Interviewer: The target is dynein light chain from Digenea: MDEPETARIKSTDMSESMQSIAVDCCAAACERFKEERDIAKYIKNEFDKRYGGTWQCVVGKNFGCYVTHKKNHFIYFHLYLNAVLLYQADEKQQQQEHRQQHEQF

The starting nanobody is: ELQLVESGGGLVQAGGSLTVSCAASGFTYSTFLMHWSRQAPGKERELVATIFSDGLADYADTVKGRFTISRDNAKNTLYLQMNSLKPEDTAMYYCARNVSRDDLRLYWGQGTQVTVSG

Structure prediction before any mutation:
Amino acid sequence: MDEPETARIKSTDMSESMQSIAVDCCAAACERFKEERDIAKYIKNEFDKRYGGTWQCVVGKNFGCYVTHKKNHFIYFHLYLNAVLLYQADEKQQQQEHRQQHEQF
Amino acid sequence: ELQLVESGGGLVQAGGSLTVSCAASGFTYSTFLMHWSRQAPGKERELVATIFSDGLADYADTVKGRFTISRDNAKNTLYLQMNSLKPEDTAMYYCARNVSRDDLRLYWGQGTQVTVSG
């Protein structure tokens, strides 16, 4: 029961180097924090710092997820008992859809 | 084979400074998250400082502003510069290679003792 689980990349379109940084940030967060919220905050802040934009992160035990994300800016993985969703939203697609709706009116 | 060998510990007066080192071998040092942890007798191990492969560092609140972690990728050596030492910094200090995507095992050395008197 005390042995850690291996990292399992479930789904991603990130580069290999970005995937490695995501797992590293999660590993660092787990060494400092136990609460899922604090782990998610740490990971999101590290990605904002390194890559810019506004990243979103969800940490939990077991959940399904589906998000609209910027190309090459999505990963869903497991480390230890934590499932981690990390992504950056596709702001251009949201802005385009919003503009088209307003132009119809 | 993977080895982490700490050195540089010793007895130091309160308010003094000390640098501990960790020589690493048997892995591609520059690509890994590294950290220092410490353990005082009868206490749980505490994460002290972390350094990422890109050179960014993070610190425990208890040492922030006093300790500096650094790495020399050419020498495969991790450092912890400790300034303004306090008796509560007395502990065995361990170097560690944290998990990575492809290897989820945490490796750490045998430690080096730092004792702060006065």

Every structure and effect on binding here is a computational judgment of a predicted interface, not a measurement.

Consider L33A, N98W and R101G together, numbered sequentially along the nanobody. L33 in CDR1 rests on target A28. In CDR3, N98 grazes target A27 and E31, while R101 forms a salt bridge with target E16, hydrogen-bonds to Q19 and lies against I9 and V23. Do these substitutions raise, lower or preserve binding?

Designer: They lower predicted binding, so the start remains the running best. No reliable bound structure emerges, and with all three changed at once, none can be blamed individually.

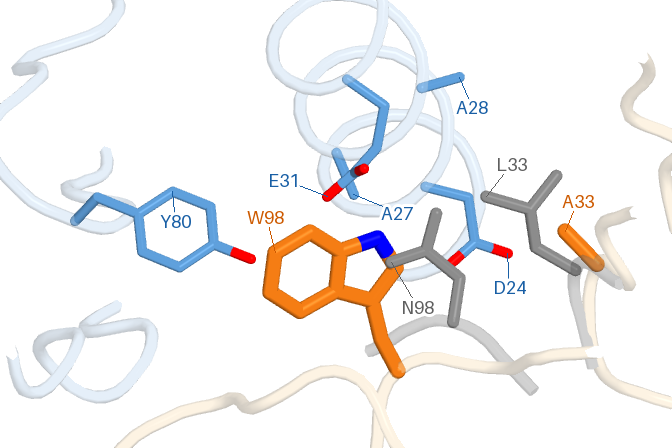
N98W and L33A are overlaid on the earlier pose, with old side chains gray, new ones orange, and target D24, A27, A28, E31 and Y80 blue. These views use one predicted model apiece and draw its polar contacts as dashes; the description keeps to bonds found in a majority of the models.

Interviewer: D54 in CDR2 forms a salt bridge with target R50. Does the D54I variant lose affinity?

Designer: Yes, a large loss is predicted, and the nanobody can't be placed with confidence. Isoleucine has no charge to offer the arginine, which suggests that this salt bridge is an important anchor.

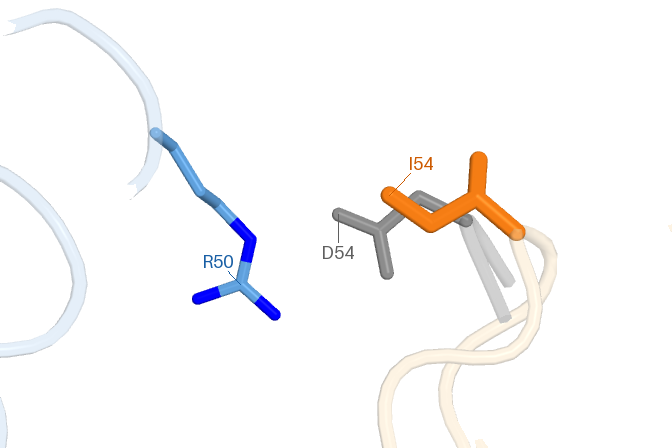
D54I is overlaid on the earlier pose beside target R50.

Interviewer: F52 in CDR2 sits against target D24, C25, A28, Y42 and R50. If F52Y were built, would it beat the running best?

Designer: Probably not; it is expected to fall short, and its pose is uncertain. Tyrosine adds only a hydroxyl, so the site may lack the room or the hydrogen-bond partner that a buried polar group needs.

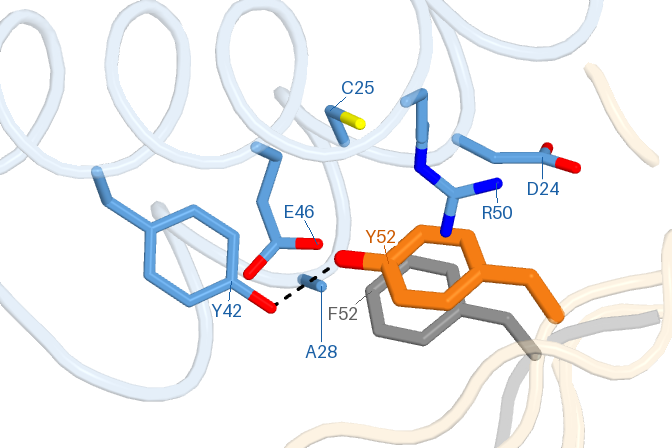
F52Y is shown among target D24, C25, A28, Y42, E46 and R50.

Interviewer: Take L33W, replacing the leucine that touches target A28. Does binding rise, fall or hold?

Designer: It falls sharply in the prediction, leaving no dependable pose. The much larger indole probably can't fit against the target helix without pushing the neighboring loops away.

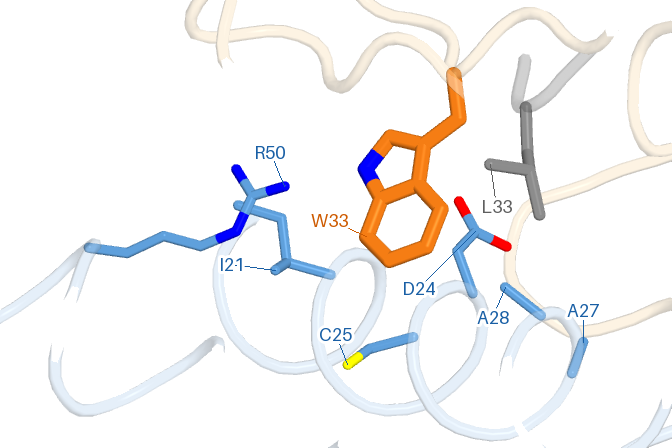
L33W is shown with target I21, D24, C25, A27, A28 and R50.

Interviewer: Now combine L33I, N98W and R101S. The leucine meets target A28, the asparagine brushes A27 and E31, and the arginine reaches I9, E16, Q19 and V23. Does this design lose affinity?

Designer: Yes, predicted affinity drops steeply, with no trustworthy complex to inspect. Serine can't replace the arginine's salt bridge, and tryptophan may crowd the helix, but this design doesn't separate the substitutions' effects.

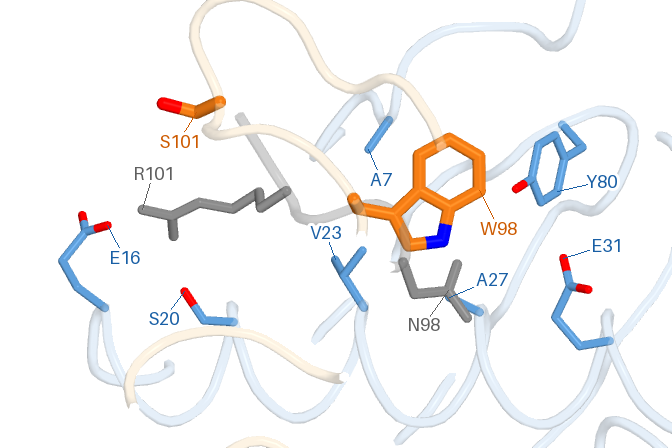
N98W and R101S are overlaid on the earlier pose near target A7, E16, S20, V23, A27, E31 and Y80.

Interviewer: L56 in CDR2 leans on target R50. Would an L56F variant bind better than the running best?

Designer: Most likely, yes. Predicted binding improves, and this becomes the running best. F56 covers target K49 as well as R50, and binder V99 gains contact with target A27. Lysine and arginine have long hydrocarbon stems, which a flat ring plausibly spans better than leucine does.

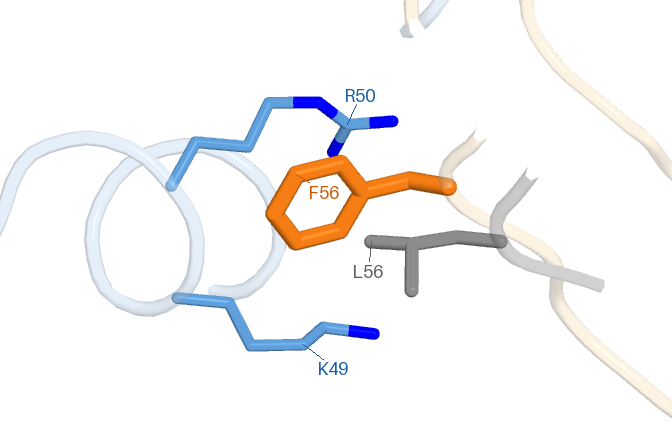
L56F is shown beside target K49 and R50.

Interviewer: With F56 in place, consider L104F in CDR3, where leucine touches target E5, T6 and L79. Does it raise, lower or preserve binding?

Designer: It lowers modelled binding. The phenylalanine gives up those contacts and settles on target A7. The rigid ring seems to fit less well than leucine beside the target's N-terminal loop.

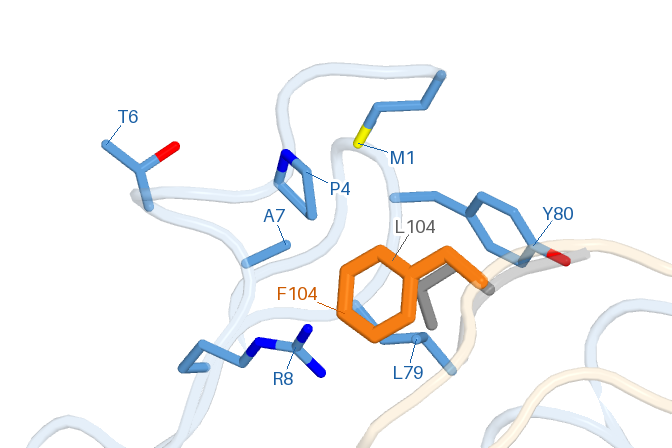
L104F is shown near target P4, T6, A7, L79 and Y80.

Interviewer: Binder F56 lies across target K49 and R50. Does enlarging it with F56W cost affinity?

Designer: Yes, according to the prediction. Tryptophan touches the same residues, but binder F52 loses target A28 and binder D54 loses target I21. The bigger ring may nudge the rest of CDR2 out of position.

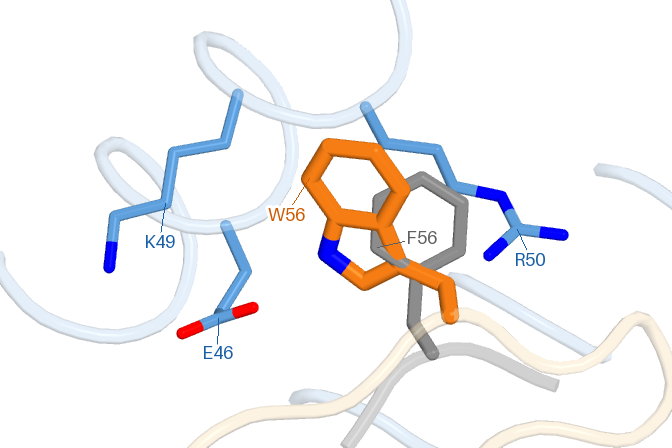
F56W is shown with target E46, K49 and R50.

Interviewer: Binder R101 now pairs with target E16, hydrogen-bonds to Q19, touches S20 and V23, and makes a backbone-to-backbone hydrogen bond with A7. Would R101F beat the running best?

Designer: Probably not; it is predicted to fall far short. The ring contacts target A7, I9 and V23, but the salt bridge and hydrogen bonds vanish, and binder L33 leaves target A28. Nonpolar contact apparently can't make up for those polar links.

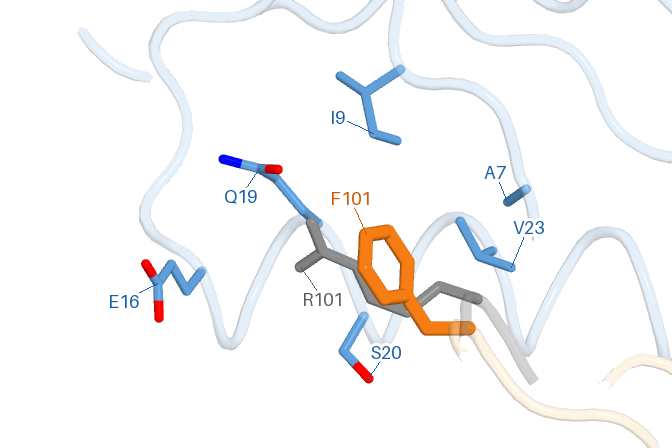
R101F is shown among target A7, I9, E16, Q19, S20 and V23.

Interviewer: Consider F52Y, N98F and D102N. F52 nestles against target D24, C25, A28 and R50. In CDR3, N98 skims target A27, A28 and E31, and D102 just reaches target E5 and T6. Which way does binding go?

Designer: Far down in the prediction, with no convincing pose. F52Y is unfavorable by itself in the starting design, so it probably contributes, but the roles of the other two are unresolved.

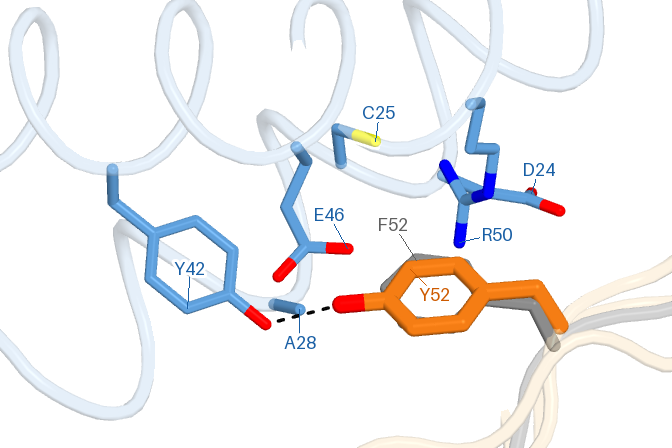
This design's F52Y is shown with target D24, C25, A28, Y42, E46 and R50.

Interviewer: R101V shortens the residue that engages target A7, E16, Q19, S20 and V23. Is affinity lost?

Designer: Yes, computed affinity falls. Valine keeps the backbone bond to target A7 and the contact with V23, but misses E16, Q19 and S20, and binder V99 loses target A27. As with phenylalanine, the likely cost is the missing charged tip.

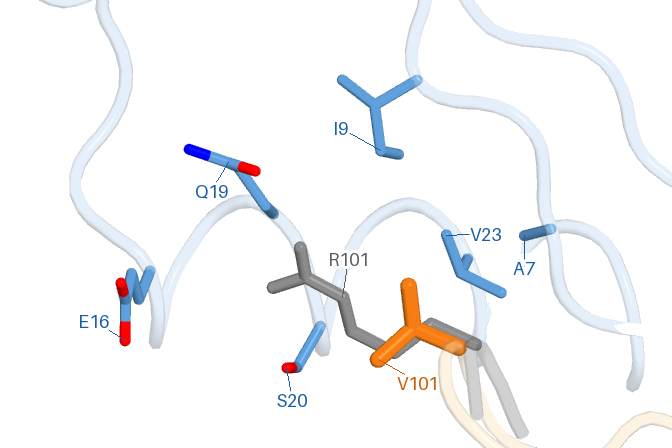
R101V is shown with target A7, I9, E16, Q19, S20 and V23.

Interviewer: In the running best, L33 touches target D24 and A28. If L33I alone were built, would it bind better?

Designer: Probably not; weaker binding is expected. Isoleucine keeps only target D24, perhaps because branching near the backbone fits awkwardly here. Elsewhere, binder D58 trades its salt bridge with target R32 for K49 and settles against Y42. Target A27 gains binder L104 but loses V99, and target V23 loses binder R101.

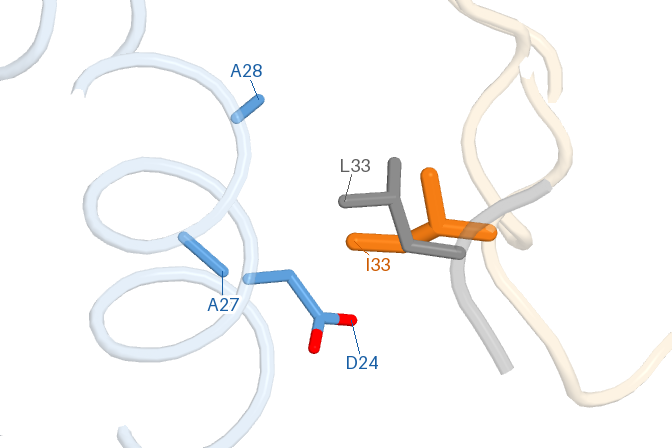
L33I is shown beside target D24, A27 and A28.

Interviewer: S53 in CDR2 only grazes target I21 and D24. Does S53H raise, lower or preserve binding?

Designer: It lowers predicted binding. Histidine makes fuller contact with target I21, but binder V99, R101 and L104 lose their respective contacts with target A27, V23 and E5. Extra bulk in CDR2 may tilt CDR3 away.

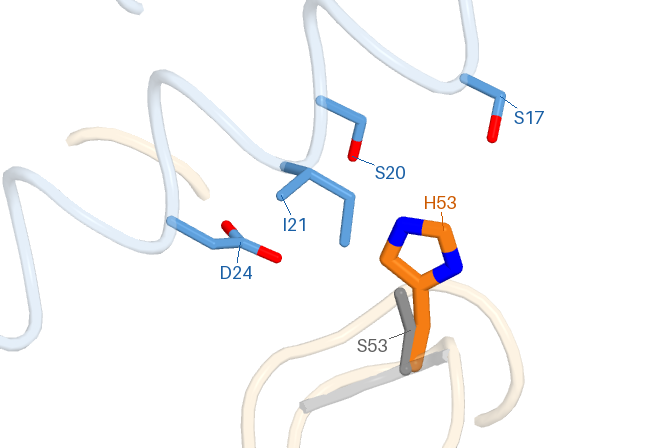
S53H is shown near target S17, S20, I21 and D24.

Interviewer: D58 in CDR2 forms a salt bridge with target R32 and a hydrogen bond with Y42, though it sits near the similarly charged E46. Does D58I lose affinity?

Designer: Yes, the predicted loss is large, and no pose is reliable. Isoleucine would remove any repulsion from target E46, but losing both polar interactions probably matters much more.

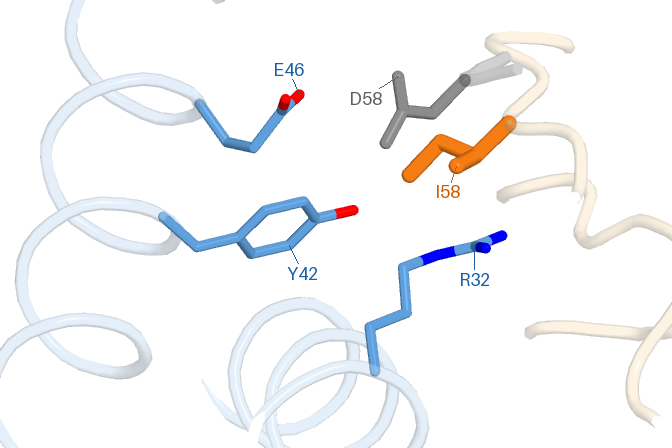
D58I is shown with target R32, Y42 and E46.

Interviewer: D58K reverses the charge beside those same target residues, R32, Y42 and E46. Would it beat the running best?

Designer: Probably not; modelled binding is far weaker, and the placement is uncertain. Lysine could in principle pair with target E46, but it would also face R32, where repulsion may replace attraction.

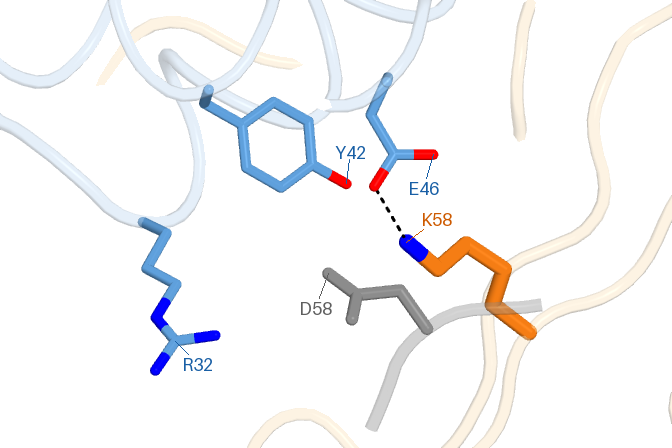
D58K is shown beside target R32, Y42 and E46.

Interviewer: Consider D58S, putting a small, neutral, polar residue where aspartate bonds to target R32 and Y42. Does binding rise, fall or hold?

Designer: It falls in the prediction, though less than with isoleucine or lysine. Serine rests against target Y42, keeps that hydrogen bond and makes a backbone hydrogen bond to R32, which may partly offset the lost charge. Binder R101 switches from target E16 to D24, and binder D102 gains target T6 and A7, while binder L33 and V99 lose target A28 and A27.

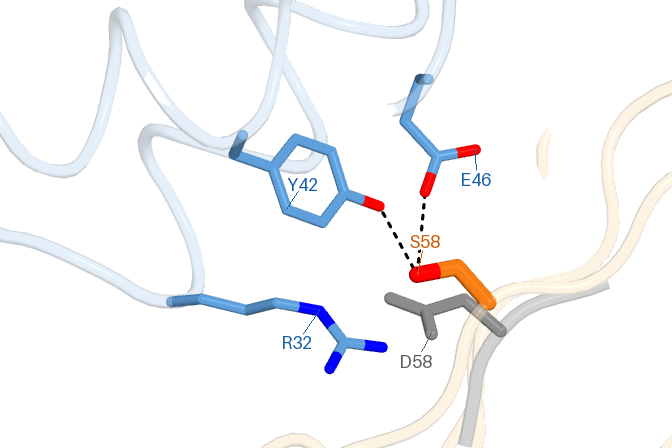
D58S is shown near target R32, Y42 and E46.

Interviewer: A57 in CDR2 has no consistent contact with the target. Does A57T lose affinity?

Designer: No, it gains predicted affinity and joins F56 in the running best. Threonine makes no lasting contact either, but binder D58 settles against target Y42 and binder R105 reaches target P4, while binder V99 leaves target A27. The contacts don't directly explain the gain; an effect on loop shape is possible.

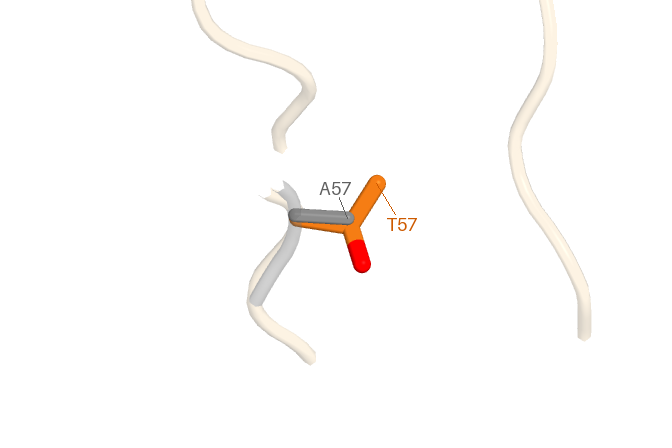
A57T is shown with no target residue close enough to draw.

Interviewer: Take Y29F, L33A and V99G together. L33 now touches target D24, while Y29 in CDR1 and V99 in CDR3 have no stable target contact. Would this design beat the running best?

Designer: Most likely, yes. It is predicted to bind better, and all three carry forward. F29 and A33 make no persistent contact, and G99 only brushes target D24 and A27. Binder N98, however, now hydrogen-bonds to the backbone of target D24 and A28, and binder D58 swaps its salt bridge from target R32 to K49. Smaller neighbors may let N98 approach the helix, though no single substitution can take the credit.

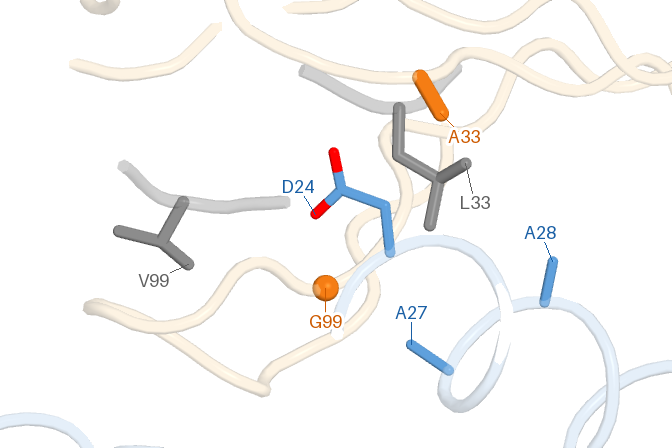
L33A and V99G are shown with target D24, A27 and A28.

Interviewer: Consider F52K, S53N and D58K. F52 sits on target D24, C25, A28 and R50, S53 skims target I21 and D24, and D58 bonds to target Y42 and K49 near E46. Do they raise, lower or preserve binding?

Designer: They lower predicted binding greatly, with no credible pose, so the running best stands. The lysines remove an aromatic contact and put positive charge near target K49 and R50, a plausible explanation, although the individual effects aren't separated.

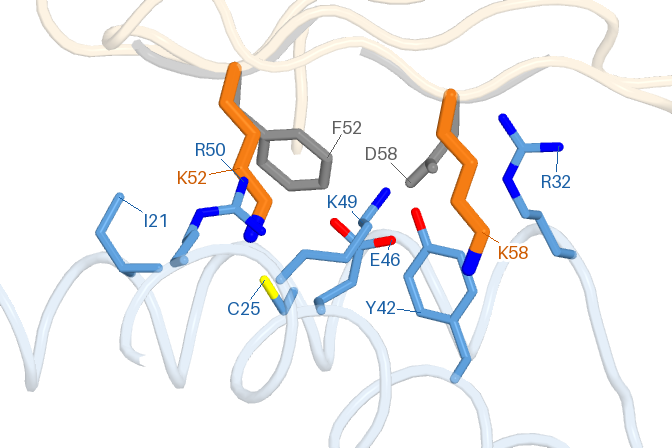
F52K and D58K are overlaid on the earlier pose near target I21, C25, R32, Y42, E46, K49 and R50.

Interviewer: Which design is best overall?

Designer: The one carrying Y29F, L33A, L56F, A57T and V99G. It has a confidently modelled interface and is predicted to bind far better than the start: ELQLVESGGGLVQAGGSLTVSCAASGFTFSTFAMHWSRQAPGKERELVATIFSDGFTDYADTVKGRFTISRDNAKNTLYLQMNSLKPEDTAMYYCARNGSRDDLRLYWGQGTQVTVSG

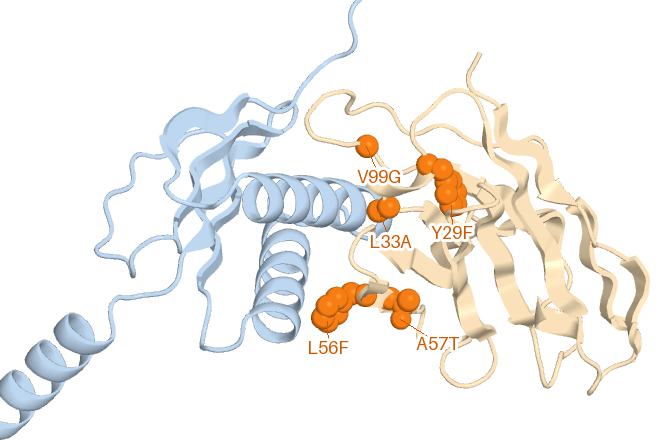
The whole final complex is shown with the target pale blue, the binder pale orange and the side chains that differ from the start as orange spheres.

Interviewer: What does this target want from a binder?

Designer: The predictions favor a CDR2 that combines acidic and aromatic side chains. Aspartate at 54 pairs with target R50, and aspartate at 58 bonds to target Y42 and a nearby positive residue, K49 or R32. Phenylalanine at 52 lies against target D24, C25, A28 and R50, and phenylalanine at 56 covers target K49 and R50. Threonine at 57 seems to help indirectly.

In CDR3, they favor arginine at 101, reaching target E16 and Q19, and leucine at 104, between the target's N-terminal loop and its L79 and Y80. Asparagine at 98 bonds to the target helix backbone when accompanied by A33, G99 and F29, which are favored only as a set.

They argue against removing the charges at binder positions 54, 58 and 101, reversing the one at 58, or putting isoleucine at 33. Added bulk also needs care, since tryptophan at 33 or 56, tyrosine at 52, histidine at 53 and phenylalanine at 104 each weaken predicted binding.